Sequence changes in an antibody Fv modelled against a bacterial recombinase domain-containing protein

The target is a bacterial recombinase domain-containing protein, possibly a single domain of it: MPKDEFDFEDPFELNGMAFLTEEDTTNDMAECFIEEFMWMGYGHKQILALFRNPHYVGPNMALAKRGEPFIRELISDVFARRGKTVTWKGA

The starting Fv, with heavy and light chains each numbered sequentially: VH: EVQLQQSGAEVVRSGASVKLSCTASGFTLTGFFIHWVKQRPEKGLEWIGWILPGVGTEYVPKFQGKATMTADTSSNTAYLQLSSLTSEDTAVYYCNAKGLPGLEIFDYWGQGTLVTVSA VL: DIVMTQSQKFMSTSVGDRVSITCKASQNINDFVAWYQQKPGQSPKLMIYSASKRFTGVPDRFTGSGSGTDFTLTISNMQSEDLADYFCQQTFEEPFTFGAGTKLELK

Co-folded model of the target and the binder:
């Protein structure tokens, strides 16, 4: 399973990674969420629907902050790393 | 404990409509995908689509216009309506709830509902 | 649509045997494959997802393998309760199509 934790309390990790922002943290969380569902066999349209569901608070907040075009691109990028080019036409 | 209880078998006339139900107990439908699957002995298993209650649906193109998926979260029940029935619609129809509560795979099936379309 | 082909409709086996059920996809689908078990008069039950990951509660004797176009469900030390229909499903792209199934029978 993908690891979805990043240790922001480690000052030596911050020294090496320098200048992580709240926006970077939100993107990392969303990416991990996408990977977890992709590994479980969920399709890209199902994963987008999860972001739209207020029941999934973290992903829903990421959608609200970044907008749907960004979330679609992030989903596409994660699937592409697994060798699948996704399409959003006909959703 | 966890159950998806589907409505009873239906015998319906060609040209009519039927509405099948799938009621959850032991969990709430909110946050779960409800898939519908058609099974005929000679054609195997056919995926109809999914509904995420209160959020959206996706249908296989051949089932658009034939099938309508809805859900009523207050009664914890998902529905599949089939319209303009023909003999090709005679099948067992399953509801299947899928989700990832607590990052654990959740995958449960109803017992199926037989729909028989008579001439 | 992606076609999932299970070339053997029936397989004869005995308790204790190792059984391998195959499934071939009409295109590369990486590891986007699930396997289902269906016993007579019952609904399907998820066994394997992502080609090789075992669903909760599925015995260790069930193993999924393969990537790309060729996939296998292997049952080691076959038990009488494993007699069922087995079918694969691709989850690579909608519509999420199923194989026609392979029925395990006693010799």
């Amino acid at each position: 399973m993908p690891k979805d934790e990043f240790d922001f309390e480690d000052p030596f990790e911050l020294n090496g990674m320098a200048f992580l922002t709240e926006e970077d943290t939100t993107n990392d969380m969303a990416e991990c969420f996408i990977e977890e569902f992709m590994w479980m066999g969920y399709g890209h349209k199902q994963i987008l629907a999860l972001f739209r569901n207020p029941h999934y608070v973290g992903p829903n907040m990421a959608l609200a902050k970044r907008g749907e075009p960004f979330i679609r691109e992030l989903i596409s990028d994660v699937f592409a790393r697994r060798g699948k080019t996704v399409t959003w036409k006909g959703a | 404990e966890v159950q998806l209880q589907q409505s009873g078998a239906e015998v319906v006339r060609s040209g009519a409509s039927v509405k099948l139900s799938c009621t959850a107990s032991g969990f709430t439908l909110t946050g779960f995908f409800i898939h519908w699957v058609k099974q005929r002995p000679e054609k195997g298993l056919e995926w109809i689509g999914w509904i995420l209650p209160g959020v959206g649906t996706e249908y296989v193109p051949k089932f658009q216009g034939k099938a309508t998926m809805t859900a009523d979260t207050s009664s914890n029940t998902a529905y599949l309506q089939l319209s303009s029935l023909t003999s090709e619609d005679t099948a067992v129809y399953y509801c299947n709830a899928k989700g990832l509560p607590g990052l654990e795979i959740f995958d449960y099936w109803g017992q199926g509902t037989l729909v028989t379309v008579s001439a | 649509d992606i076609v999932m082909t299970q070339s053997q409709k029936f397989m004869s086996t005995s308790v204790g045997d190792r059984v391998s059920i195959t499934c071939k996809a009409s295109q590369n689908i990486n590891d986007f494959v699930a396997w289902y078990q269906q016993k007579p008069g019952q609904s399907p039950k998820l066994m394997i997802y992502s080609a090789s990951k075992r669903f909760t509660g599925v015995p260790d004797r069930f193993t999924g393998s393969g990537s790309g176009t060729d996939f296998t469900l292997t049952i080691s030390n076959m038990q009488s309760e494993d007699l069922a229909d087995y079918f694969c499903q691709q989850t690579f792209e909608e519509p999420f199509t199923f194989g026609a199934g392979t029925k395990l029978e006693l010799k």

All structures and effects on binding are a prediction model's estimates, not measurements.

Variant 1. If the binder takes on heavy L52T, its engagement with the target will likely be preserved. In CDR-H2, the leucine packs against target A49 and L50, whereas the shorter threonine only grazes target N53. Light S50 meanwhile gains packing on target W39. The leucine's contacts appear dispensable, and the starting design remains the running best.

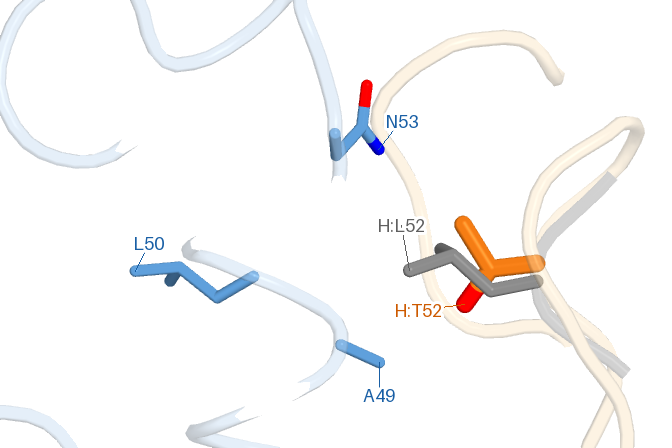
Heavy L52T near target A49, L50 and N53, with the old side chain in gray, the new one in orange and target residues in blue. These views use one predicted model apiece and draw its polar contacts as dashes; a bond that most other predictions lack is treated as absent in the text.

Variant 2. Applied to this binder, heavy F33Y is predicted to be detrimental to binding. The CDR-H1 phenylalanine sits against target Y42, Q46, A49 and L50. The tyrosine variant cannot be placed on the target with confidence, so its contacts are unknown. An added hydroxyl may be hard to accommodate in this largely nonpolar site.

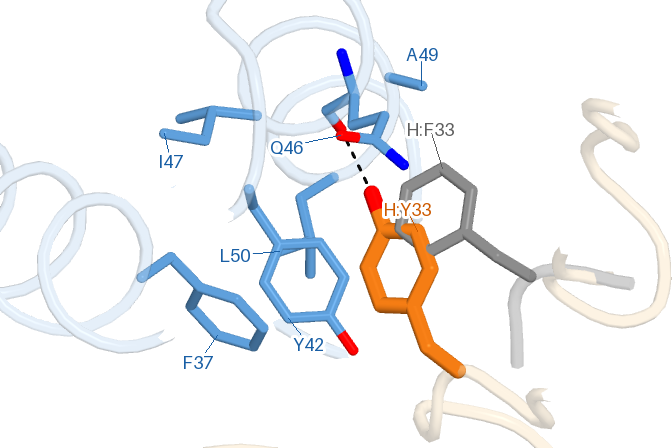
Heavy F33Y with nearby target residues, including Y42, Q46, A49 and L50.

Variant 3. Owing to heavy F33W, the modelled complex weakens. Tryptophan keeps the packing on target Y42, Q46 and L50 and reaches F37, but gives up A49. Since both larger aromatics fare worse, the site seems to fit the size and shape of phenylalanine, which is retained.

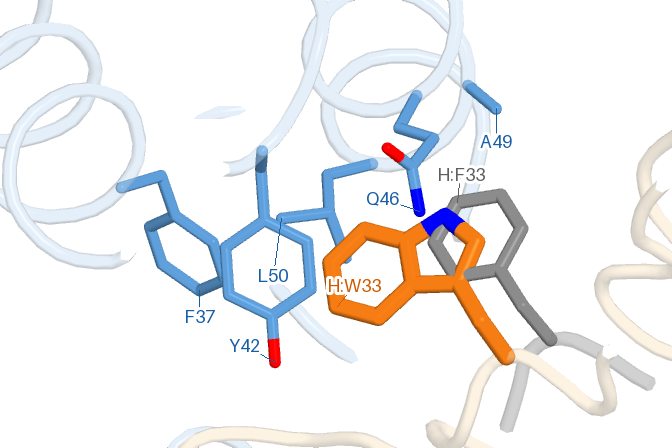
Heavy F33W beside target F37, Y42, Q46, A49 and L50.

Variant 4. With heavy L52Y, engagement will likely stay about the same. Tyrosine covers target A49 and L50 as leucine does, and adds packing and a hydrogen bond to N53. However, the binder shifts, losing the packing of heavy T30 on target H55 and the hydrogen bonds from heavy G31 to target Y56 and heavy H35 to target Q46. Gains and losses plausibly cancel, and leucine stays.

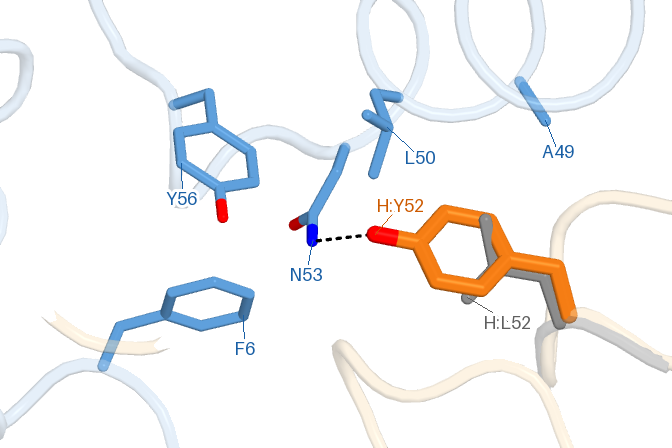
Heavy L52Y near target A49, L50 and N53, with the old binder superposed on the new pose.

Variant 5. Heavy K98I is predicted to be neutral for binding. The CDR-H3 lysine lies at the edge of contact with target Y42, while isoleucine packs against the ring. This nonpolar gain may be offset by the loss of the heavy G99 backbone hydrogen bond to Y42 and of light F32 packing on target F79. The change is not kept.

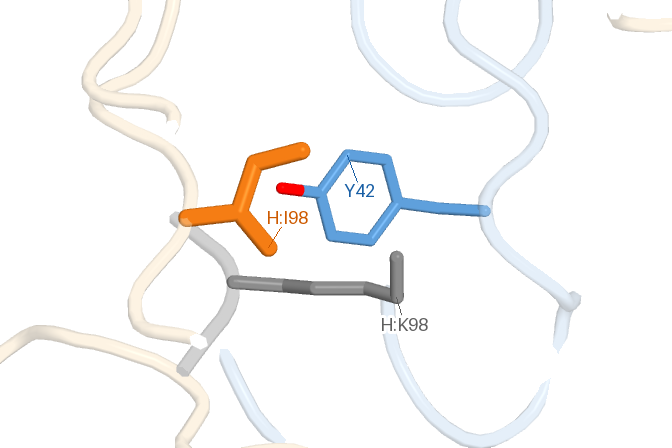
Heavy K98I next to target Y42.

Variant 6. Owing to heavy V55R, the predicted complex weakens greatly. The CDR-H2 valine rests on target A49 and N53, and the arginine variant has no reliable placement. A long, positive side chain could crowd this spot or be repelled by nearby target R52, although neither explanation can be checked without a dependable structure.

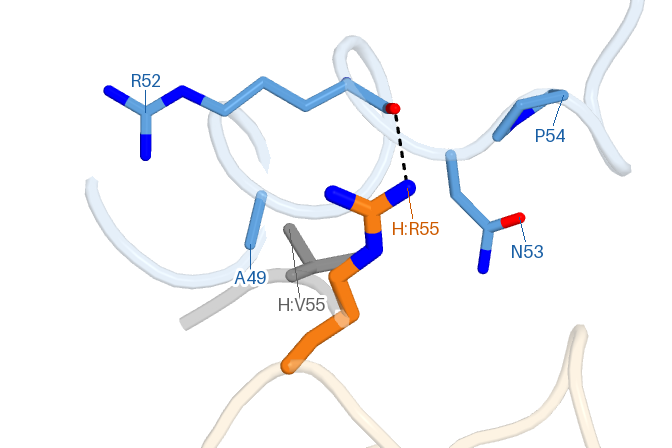
Heavy V55R near target A49, R52, N53 and P54.

Variant 7. If the binder takes on light E94Y, its engagement will likely be preserved. The CDR-L3 glutamate only brushes target K45, and tyrosine finds no stable contact. The binder repositions: heavy H35 trades its hydrogen bond with target Q46 for one with Y42, heavy F33 reaches target F37, and heavy W50 and L52 leave target A49. The exchange brings no evident advantage, and the starting design still stands.

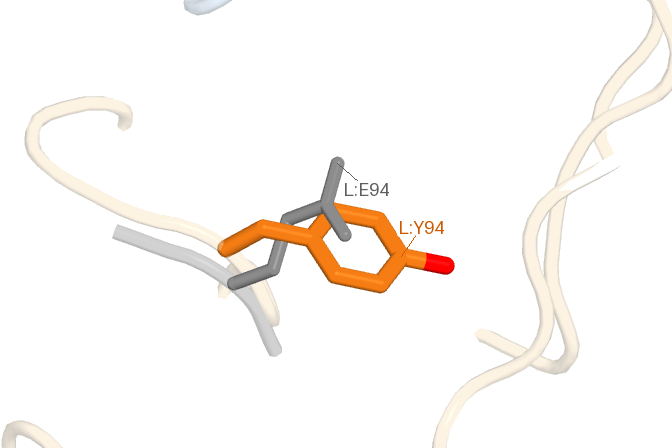
Light E94Y, with the old binder superposed on the new pose and no target residue close enough to show.

Variant 8. Applied to this binder, heavy L100Y is predicted to be beneficial. Both residues at this CDR-H3 position pack on target F37 and M40, where a broad aromatic ring may fit better. Elsewhere, light T91 gains a backbone hydrogen bond to target K84 and light F92 packs on target G83, while light N30 loses its bond to G83 and light F32 leaves target F79. The contacts alone do not clearly explain the improvement. This variant becomes the running best.

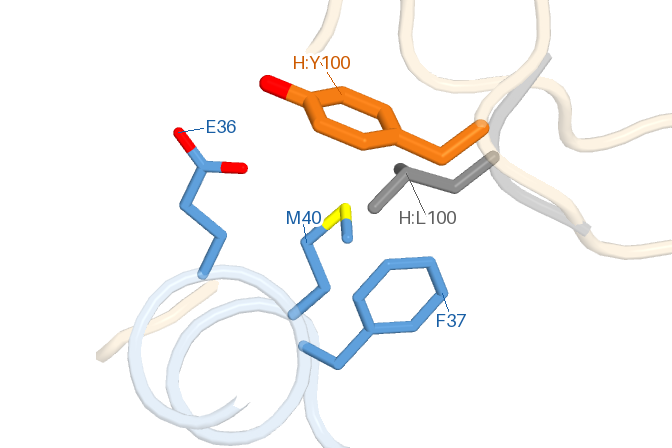
Heavy L100Y beside target E36, F37 and M40.

Variant 9. Owing to heavy W50L/I105V, the modelled complex weakens sharply relative to the new running best. The CDR-H2 tryptophan spans target K45, Q46 and A49, whereas leucine packs only on Y42. In CDR-H3, isoleucine packs on target M40, but valine scarcely reaches E36 and M40. The binder moves, and heavy H35 loses its bond to target Q46. Reduced nonpolar coverage is a likely cause, though the two changes cannot be weighed separately.

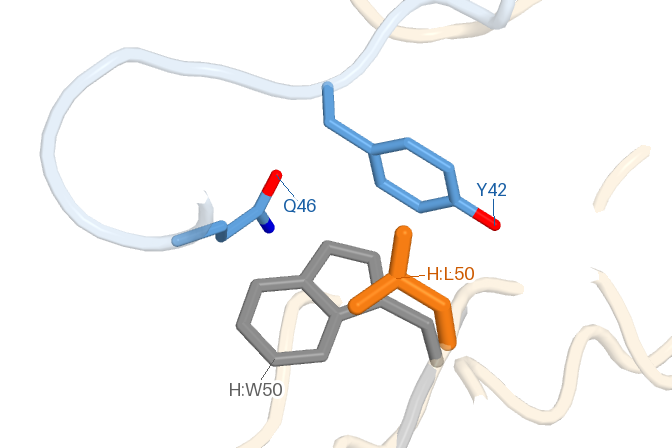
Heavy W50L near target Y42 and Q46, with the old binder superposed on the new pose.

Variant 10. With heavy G99S, engagement will likely be maintained. Serine preserves this CDR-H3 position's backbone hydrogen bond to target Y42 and adds a hydrogen bond to target Y56. A new polar contact must repay the cost of displacing water, which may be why it yields no clear gain. Glycine is retained.

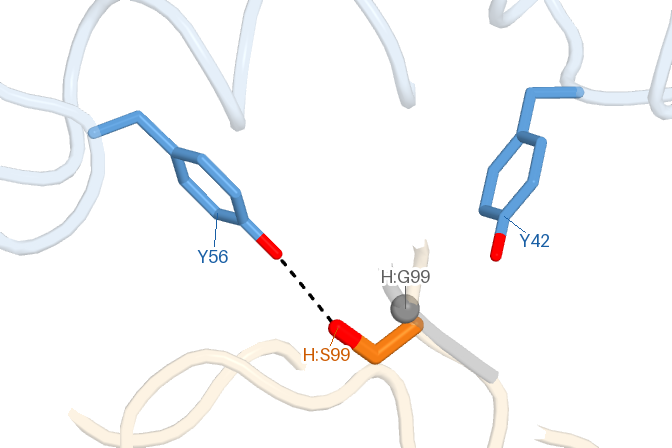
Heavy G99S with target Y42 and Y56.

Variant 11. Heavy F33M/E58Q is predicted to be strongly detrimental. Methionine holds target Y42, Q46 and L50 but misses A49, and the neutral glutamine in CDR-H2 forfeits glutamate's salt bridge and packing with target K45. Heavy W50 also leaves K45 and heavy H35 loses its bond to target Q46, despite some new contacts elsewhere. Removing the ring, the charge or both could be responsible, and neither change is kept.

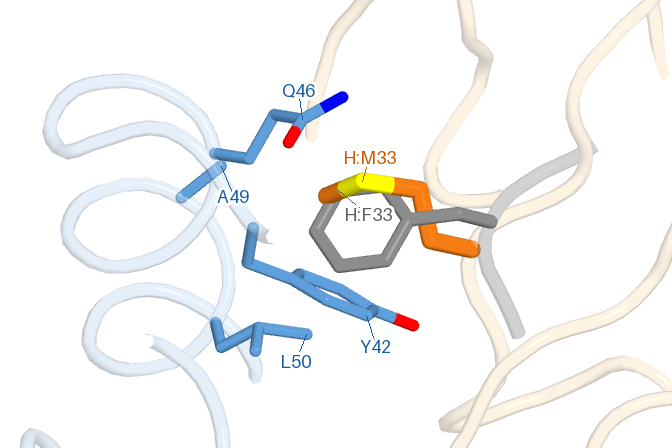
Heavy F33M against target Y42, Q46, A49 and L50.

Variant 12. Owing to heavy W50Q/V55S, the computed complex weakens. Glutamine packs on target Y42 and hydrogen-bonds to Q46, replacing tryptophan's broad contact with K45, Q46 and A49. Serine hardly meets target A49, where valine packs on both A49 and N53. The binder shifts, and heavy H35 again switches from target Q46 to Y42. Taken together, these smaller polar residues seem a poor substitute for nonpolar packing along this helix.

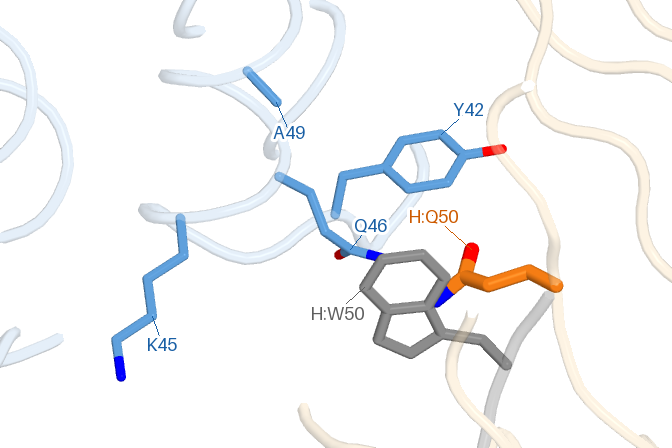
Heavy W50Q near target Y42, K45, Q46 and A49.

Variant 13. If the binder takes on heavy K98L and light F92L, its engagement will likely be severely impaired. Heavy L98 packs on target Y42, as lysine does in the running best. In CDR-L3, light L92 keeps target K84 but loses the phenylalanine's contact with G83. Light T91 also loses its backbone bond to K84 and heavy E58 its packing on target K45, although heavy Y100 gains a hydrogen bond to target E36. The earlier tolerance of heavy K98I casts suspicion on light F92L, but that change is never tested alone.

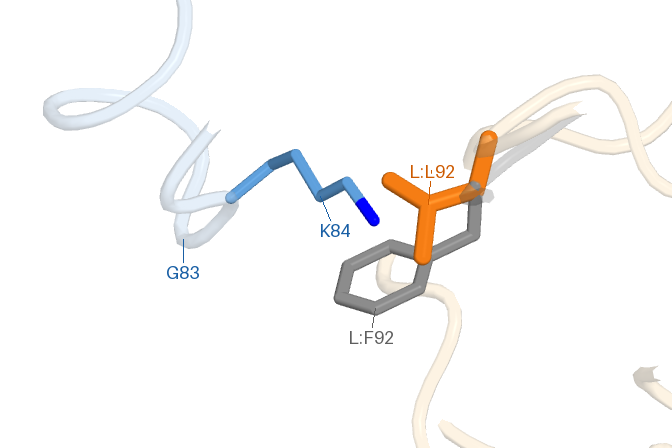
Light F92L beside target G83 and K84.

Variant 14. Applied to this binder, heavy I105F is predicted to be beneficial. Isoleucine packs only on target M40, whereas phenylalanine extends across E36, F37, M40 and Y42. Heavy Y100 also gains a backbone hydrogen bond to target Y56, and light F55 packs on M40. The larger ring probably fills space in a mostly nonpolar patch. The change joins heavy L100Y in the running best.

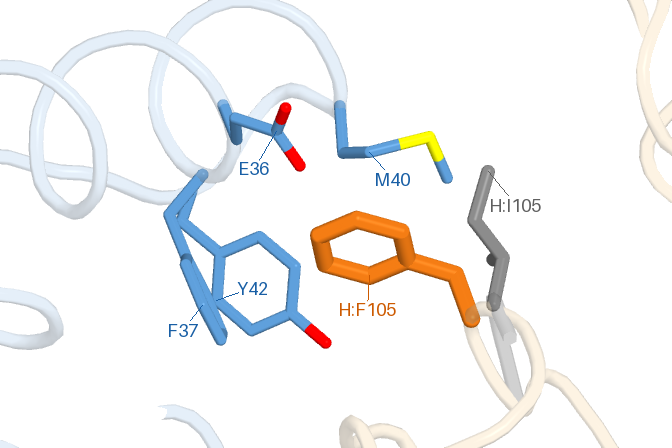
Heavy I105F among target E36, F37, M40 and Y42.

Variant 15. Owing to heavy G31L/E58D, the predicted complex strengthens. In CDR-H1, leucine keeps glycine's backbone hydrogen bond to target Y56 and adds packing on H55 and Y56. Aspartate, though shorter than glutamate, maintains the salt bridge and packing with target K45. Light E94 now also pairs with K45, and heavy T30 gains a backbone bond to target N53. Added packing and charge pairing may both contribute, and the two changes are carried forward together.

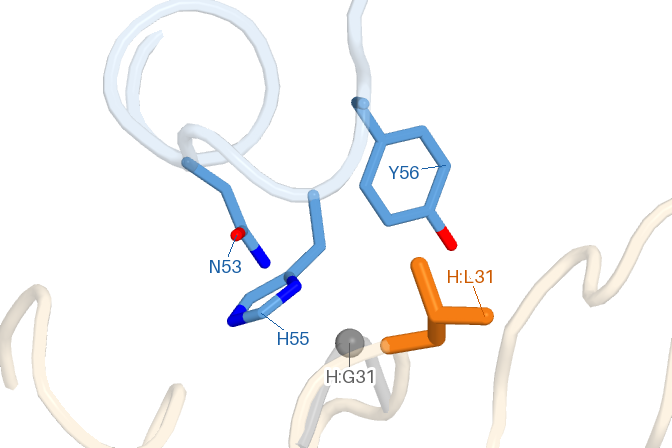
Heavy G31L near target N53, H55 and Y56.

The best design overall carries heavy G31L/E58D/L100Y/I105F. Its interface is modelled with confidence, and it is predicted to bind far better than the starting design.

The final sequence is: VH: EVQLQQSGAEVVRSGASVKLSCTASGFTLTLFFIHWVKQRPEKGLEWIGWILPGVGTDYVPKFQGKATMTADTSSNTAYLQLSSLTSEDTAVYYCNAKGYPGLEFFDYWGQGTLVTVSA VL: DIVMTQSQKFMSTSVGDRVSITCKASQNINDFVAWYQQKPGQSPKLMIYSASKRFTGVPDRFTGSGSGTDFTLTISNMQSEDLADYFCQQTFEEPFTFGAGTKLELK

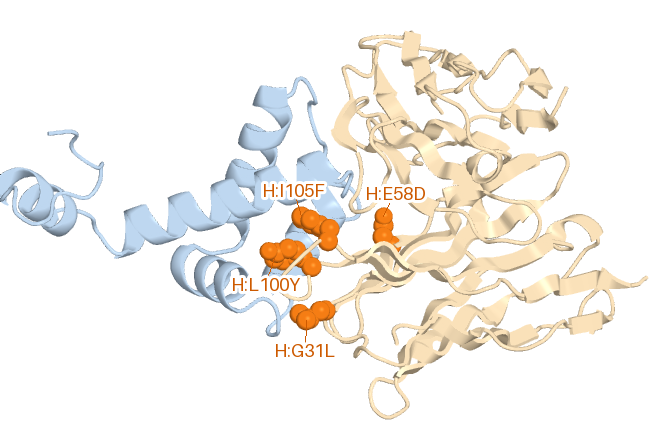
The final complex, with the target in pale blue, the binder in pale orange and the side chains that differ from the start as orange spheres.

For this target, the predictions favor aromatic residues at heavy 100 and 105, covering the patch around target F37, M40 and Y42. Along the neighboring helix from K45 to L50, they favor phenylalanine at heavy 33 and a small nonpolar residue, valine, at heavy 55. Evidence from paired changes also supports tryptophan at heavy 50, an acidic residue at heavy 58 facing target K45, leucine at heavy 31 against target H55 and Y56, and phenylalanine at light 92 on target K84. The light chain completes the modelled interface around target W39 and R82, with contacts that are not tested directly.

Heavy 52, 98 and 99 and light 94 tolerate the single changes tried without predicted benefit, and an extra hydrogen bond is no assurance of improvement. The predictions argue against larger aromatics at heavy 33, arginine at heavy 55, and combinations that strip away aromatic packing or the negative charge beside target K45.